The target is a 5'(3')-deoxyribonucleotidase from Lewinellaceae.

Target sequence: MRIIIDMDEVLADNFPSFYREAKERFGIDVGPEDHRGRKVYDLPGLAEVRNVLYEKGHFRNLPVIENAVEVVRELYVHYEVYIVTTATEFRYSFLDKYEWLEEHFPFIHHSRIVFCGDKSIVHGDFMIDDKAKNLDTFSGTGLLFTSSPNLDEKRYHRVNNWLEVRDYFRRQRAERTAEMA

Starting minibinder: MDDAEEERRIVVRNLVEQIRLALEDPDSPDERAERTFRAFVPVVIEHYGDDELADRLYRAYRALLEER

Modelled complex:
Amino acid sequence: MRIIIDMDEVLADNFPSFYREAKERFGIDVGPEDHRGRKVYDLPGLAEVRNVLYEKGHFRNLPVIENAVEVVRELYVHYEVYIVTTATEFRYSFLDKYEWLEEHFPFIHHSRIVFCGDKSIVHGDFMIDDKAKNLDTFSGTGLLFTSSPNLDEKRYHRVNNWLEVRDYFRRQRAERTAEMA
Amino acid sequence: MDDAEEERRIVVRNLVEQIRLALEDPDSPDERAERTFRAFVPVVIEHYGDDELADRLYRAYRALLEER
């Protein structure tokens, strides 16, 4: 069984960079509470915060989301795992994301990394993504990974953190084994 | 050991596939293969609590190294 894993807001946390830019450039304090159901750069006066995504080095230096490495390693042992990330808008993101994955997820072979613009061509059994639009076009089971912009989404099975992802797939393996017995 | 053998076969197959990809890579094949094996073993020991699966993984890894 194949698991498709998003990178941004699933493995890598962009939000501290956006909050820093809002504060340093525009003098606006932003936290998770301020953009529930919204992107940071959709807030008044913050449209230009999106420009950090175009910067060389932005994606190279992002914090890893809590427990992601340990749980992805467990999934990698039991499933065919692919990292699929939309990167083509941000020309400096390819090397940044490649090197970031090599540092934090060194067990993932580079043939299991997909840089794309449109995820609708991606096929698998499960997708873990923070964006409903990517789950809408996926032919398998979609898991919505909680982030502040998606808090109003109701259509998908929600996982709030990597421990909930772990528990979901431990149950899936138990059910898979029981059906084969 | 019960009817969980199919899940163990999936884990062994996944290791074999990943070690083969690593060994076929012209860039640091032995280092990539070792990183893969070292990622699998701790998870297998913790999840199954079973030295037999860890030994099966080790034998599969060694066999692939001997082939190339």
């Amino acid at each position: 069984m194949r698991i498709i894993i998003d990178m941004d807001e699933v493995l890598a946390d962009n939000f501290p960079s956006f909050y820093r830019e809002a504060k340093e450039r525009f003098g606006i304090d932003v936290g998770p509470e301020d953009h529930r159901g919204r992107k940071v750069y959709d807030l008044p006066g913050l449209a230009e915060v999106r420009n950090v995504l175009y910067e060389k080095g932005h994606f190279r230096n992002l914090p890893v989301i809590e427990n992601a490495v340990e749980v992805v390693r467990e999934l990698y042992v039991h499933y065919e795992v692919y990292i699929v990330t939309t990167a083509t808008e941000f020309r400096y993101s390819f090397l940044d994301k490649y090197e970031w994955l090599e540092e934090h997820f060194p067990f993932i072979h580079h043939s299991r990394i997909v840089f794309c613009g449109d995820k609708s061509i991606v096929h698998g059994d499960f997708m873990i993504d923070d964006k409903a639009k990517n789950l809408d076009t996926f032919s398998g089971t979609g898991l919505l990974f909680t982030s502040s912009p998606n808090l109003d989404e109701k259509r998908y099975h929600r996982v709030n953190n990597w421990l909930e992802v772990r528990d979901y797939f431990r149950r899936q393996r138990a059910e898979r084994t029981a059906e084969m017995a | 050991m019960d009817d969980a053998e199919e899940e163990r076969r999936i884990v062994v197959r996944n290791l074999v596939e990943q070690i083969r990809l690593a060994l076929e890579d012209p860039d640091s094949p032995d280092e990539r293969a070792e990183r893969t094996f070292r990622a699998f073993v701790p998870v297998v020991i913790e999840h199954y609590g079973d030295d037999e699966l860890a030994d099966r993984l080790y034998r599969a890894y060694r066999a692939l190294l001997e082939e190339r």

All structures and outcomes below are model predictions, untested by experiment.

The first step changes the binder's E to D at position 6 and D to S at position 25, which is predicted to make it far less sticky toward the target. No reliable pose emerges. Originally, E6 rests against target M180 and loop residue D25 hydrogen-bonds to target H109 and H110; the shorter replacements may not reach these partners.

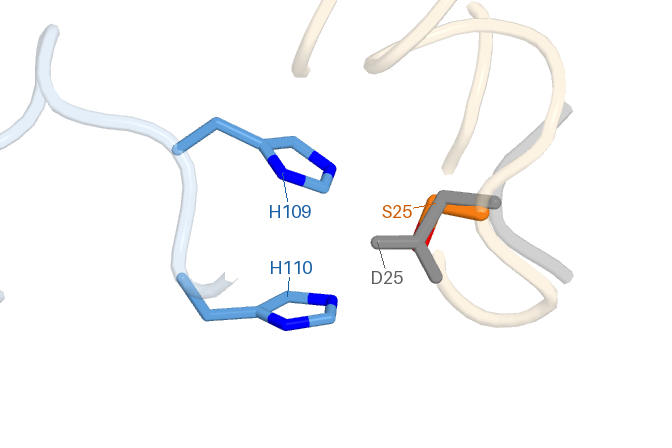
D to S at position 25 on the earlier pose, near H109 and H110, with old side chain gray, new orange and target residues blue. Here and below, any dashes link polar atoms that lie close in one sampled model; some don't hold up in repeat predictions, and the text doesn't count them.

Following E to D at position 7 and Y to F at position 48, predicted affinity falls sharply relative to the template (the best design so far), and placement is uncertain. Shortening E7 may break its salt bridge with target R176, while phenylalanine lacks the hydroxyl Y48 offers target H78.

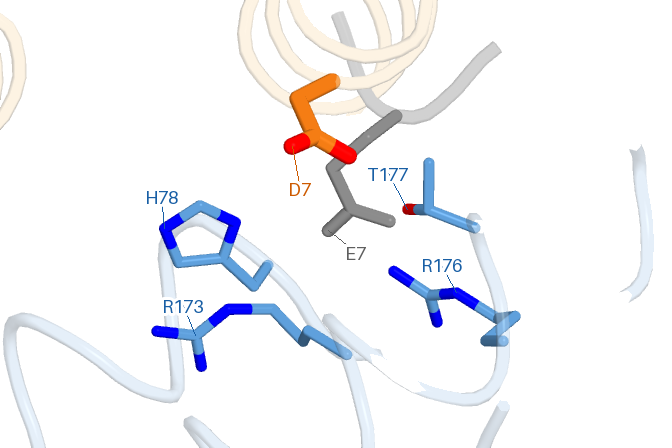
E to D at position 7, with target H78, R173, R176 and T177.

Upon A to L at position 4 and V to F at position 43, the complex is predicted to form much less readily, with no dependable pose. A4 only grazes target T177, but V43, in helix 2, nestles against target R73, E74 and V77, where a ring may not fit.

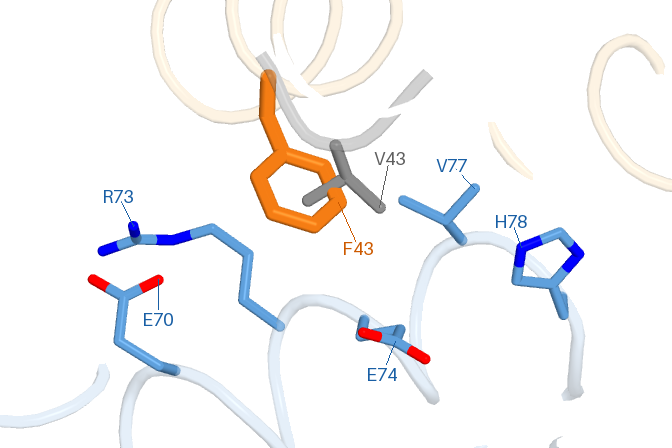
V to F at position 43, with target E70, R73, E74, V77 and H78.

Changing E to S at position 17, L to P at position 21 and D to N at position 25 leaves the modelled binder far less sticky and without a clear pose. Any relief of repulsion between E17 and target E80 is insufficient. Proline may distort helix 1 where L21 meets target H109, and asparagine removes the charge beside target H109 and H110.

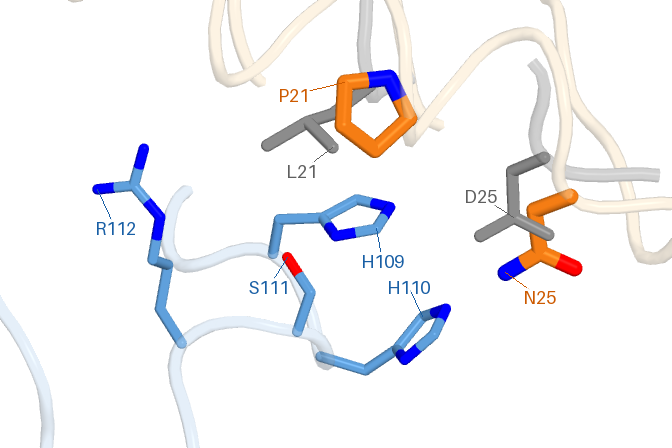
L to P at position 21 and D to N at position 25, with target H109, H110, S111 and R112.

After V to T at position 43, predicted affinity increases. The similarly shaped threonine keeps contact with target E74 and V77 but leaves R73. The benefit may lie in helix 1, where E7 and N14 gain hydrogen bonds to target H78 and I10 meets target R176. This design becomes the template.

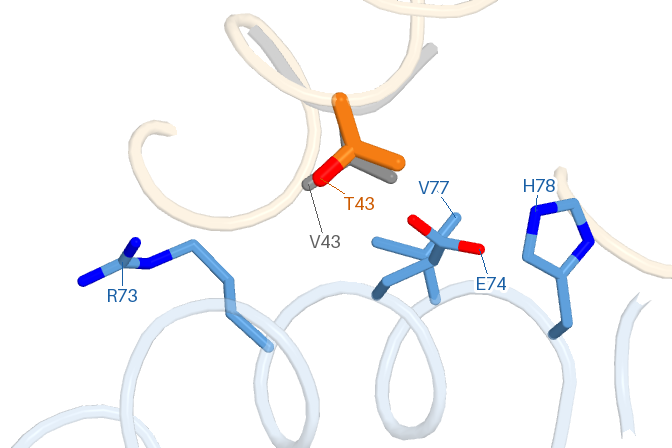
V to T at position 43, with target R73, E74, V77 and H78.

With V to I at position 11 and P to R at position 42, the complex is expected to form more readily. The larger I11 retains contact with target V77 and H78. Unlike proline, R42 lies against target R73, despite their shared charge. The hydrogen bond to target Y76 passes from binder Q18 to T36. Both changes carry forward, their contributions unresolved.

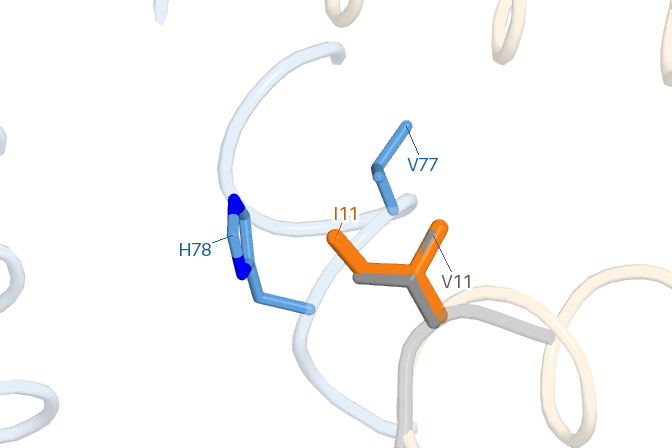
V to I at position 11, with target V77 and H78.

Changing I to M at position 11 and F to V at position 40 renders the binder far less sticky in the prediction, and no trustworthy pose remains. Flexible methionine may fit target V77 and H78 less snugly, and valine probably cannot cover target Y76 and V77 as the F40 ring does.

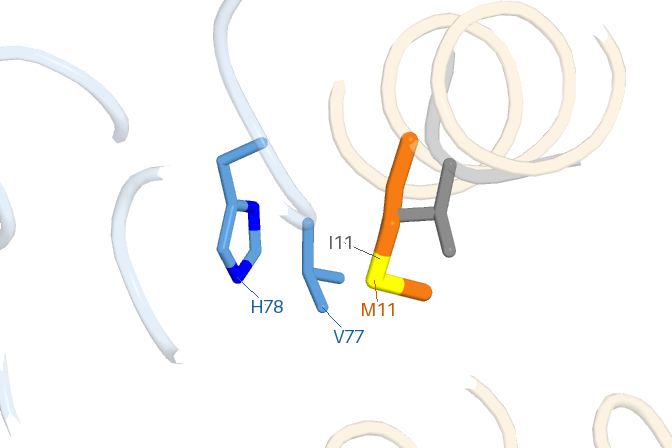
I to M at position 11 on the earlier pose, with target V77 and H78.

Computed affinity drops steeply following L to K at position 21 and R to K at position 32, leaving the pose undetermined. R32 only brushes target H109 and H110, so replacing the nonpolar L21 against H109 with a charge is the likelier cause.

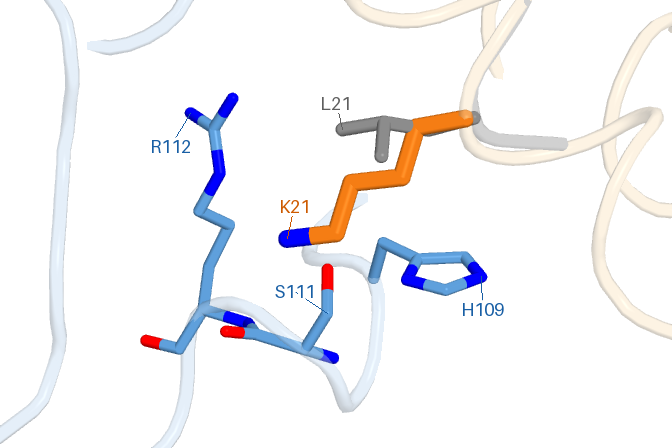
L to K at position 21 on the earlier pose, with target H109, S111 and R112.

Upon D to T at position 3, T to V at position 43 and D to E at position 55, the modelled complex forms more readily. Position 3 still touches target T177, and position 55, in helix 3, has no lasting target contact. V43 regains target R73, while binder H47 now leans on and hydrogen-bonds to target E74. All three changes enter the template.

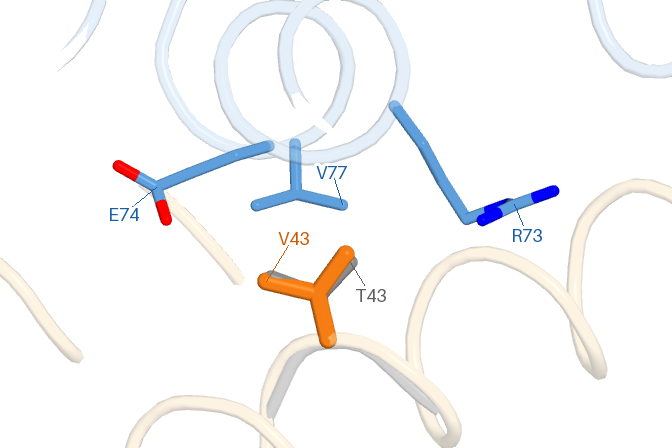
T to V at position 43, with target R73, E74 and V77.

Changing T to M at position 3 leaves the binder about as sticky in the prediction. Methionine reaches target H78 instead of T177, and binder A4 replaces E7 against T177, an apparently even exchange. The template keeps T3.

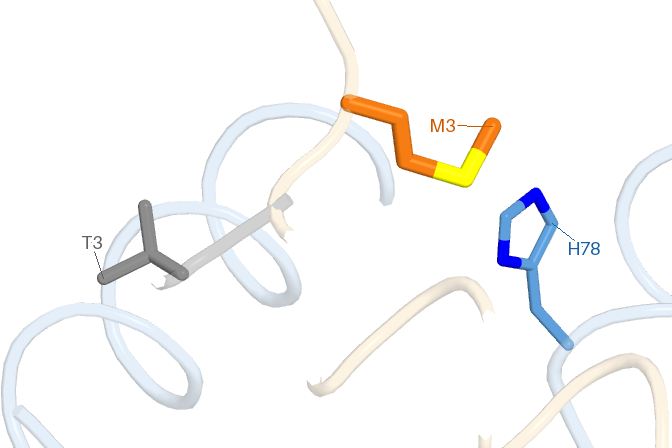
T to M at position 3, with the old binder on the new pose and target H78.

Predicted affinity decreases after E to D at position 6, I to V at position 11 and T to I at position 36. D6 keeps target M180 but loses T177, while V11 touches target V77 as well as H78. I36 merely skims target F107 and lacks the hydroxyl that bonded to target Y76, a plausible cost.

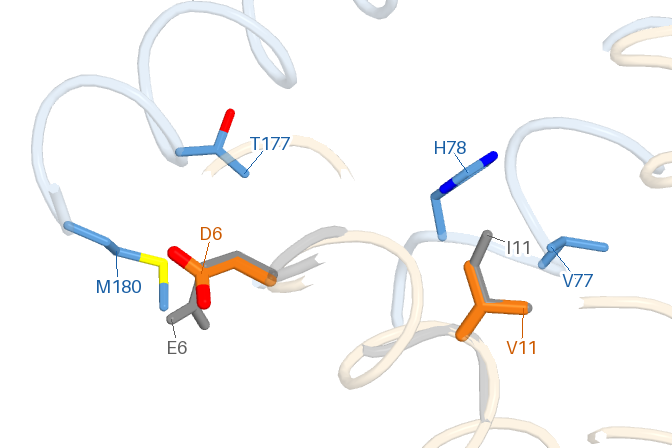
E to D at position 6 and I to V at position 11, with target V77, H78, T177 and M180.

With E to Y at position 7, A to D at position 39 and R to V at position 42, the complex is predicted to form far less readily. The binder shifts, and Y7 meets target M180, giving up the R176 salt bridge and H78 hydrogen bond. Positions 39 and 42 disengage, and D25 loses its bond to target H109. Aspartate probably suits the aromatic surface of target Y76 and F107 less well than A39.

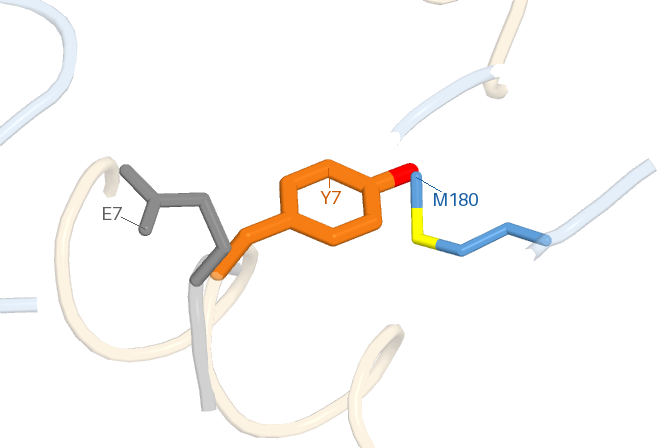
E to Y at position 7, with the old binder on the new pose and target M180.

Changing L to Y at position 21, F to I at position 40 and R to F at position 42 makes the modelled binder much less sticky, with no credible pose. The original residues rest on target H109, Y76 with V77, and R73, respectively; any of these fits may be disrupted.

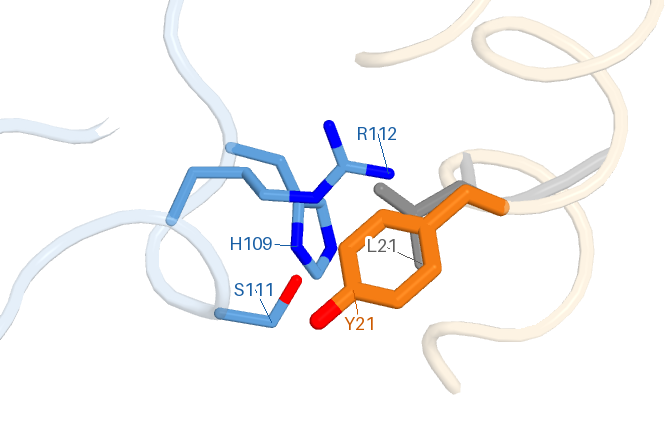
L to Y at position 21 on the earlier pose, with target H109, S111 and R112.

Following E to Y at position 17, D to Q at position 25 and R to K at position 32, expected affinity falls greatly. Y17 gains only glancing contact with target R112, and K32 disengages. Neutral Q25 loses the hydrogen bonds to target H109 and H110, suggesting that aspartate's charge or length matters. Binder N14 also loses its bond to the target H78 backbone.

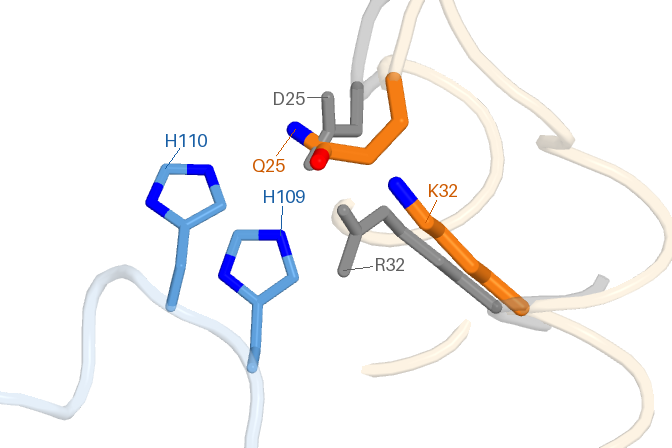
D to Q at position 25 and R to K at position 32, with target H109 and H110.

Upon E to Q at position 17 and V to T at position 43, the computed complex forms much less readily. Q17 only grazes target E80 and R112. T43 again leaves target R73, and binder H47 loses target E74. Threonine helped earlier, so either its effect depends on its surroundings or Q17 is responsible.

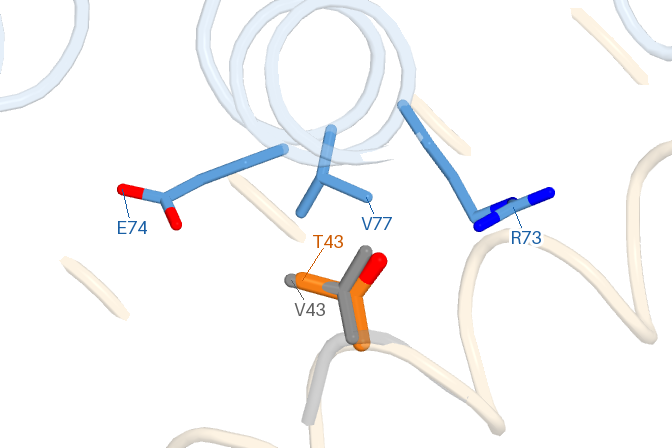
V to T at position 43, with target R73, E74 and V77.

Changing R to E at position 42 is predicted to render the binder far less sticky. E42 forms a salt bridge with target R73, but arginine's packing there disappears, as does that of binder H47 on target E74. Nearby target E70 might repel glutamate, though the contacts do not explain so large a loss.

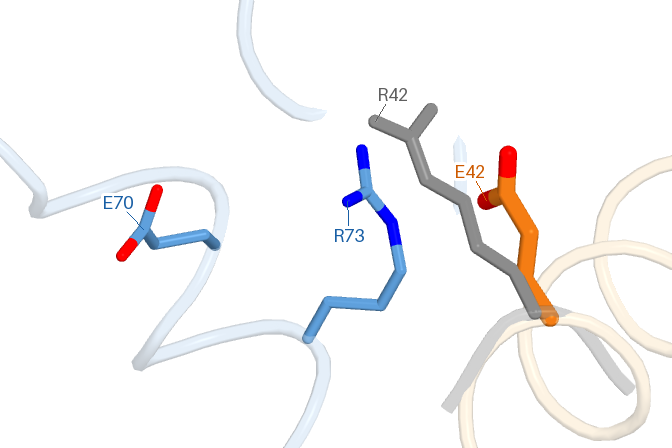
R to E at position 42, with target E70 and R73.

Predicted affinity declines sharply after I to V at position 11, Q to V at position 18 and A to W at position 39. V11 touches target V77 and H78, V18 stays on target Y76, and the L21 backbone gains a hydrogen bond to target H109. W39 keeps target R73 and F107 but loses Y76, and its bulk may be what parts binder R42 from R73.

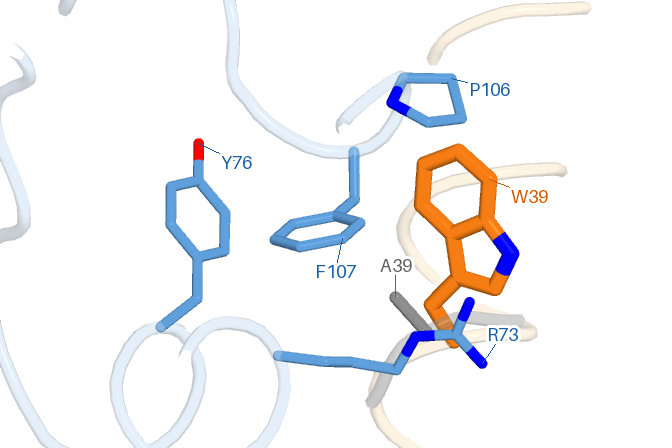
A to W at position 39, with target R73, Y76, P106 and F107.

The best design is the template from the ninth step, with T3, I11, R42 and E55 differing from the start. It has a confidently modelled interface and is predicted to bind far better than the starting binder.

Final sequence: MDTAEEERRIIVRNLVEQIRLALEDPDSPDERAERTFRAFVRVVIEHYGDDELAERLYRAYRALLEER

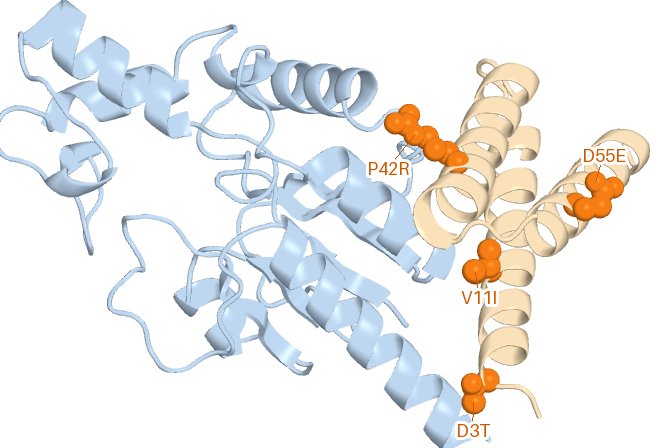
The final complex, with target pale blue, binder pale orange and side chains that differ from the start as orange spheres.

Against this target, the predictions favor a closely fitted center: small A39 against target R73, Y76 and F107, aromatic F40 over target Y76 and V77, and compact, branched residues at binder positions 11 and 43. At 43, valine or threonine can serve, depending on context. Nonpolar L21 covers target H109.

Around this center, they favor polar anchors: acidic E7 for target R176 and H78, N14 for the target V77 and H78 backbone, acidic D25 for target H109 and H110, T36 for target Y76, H47 for target E74, and Y48 for target H78 and R173. Binder position 3 accepts threonine or methionine.

The predictions disfavor large rings at 39 or 43, a smaller residue at 40, proline or lysine at 21, and loss of the acids at 7 or 25, although these inferences rest on combined changes. The clearest single warning is position 42, where arginine is favored over glutamate even beside the target's positively charged R73.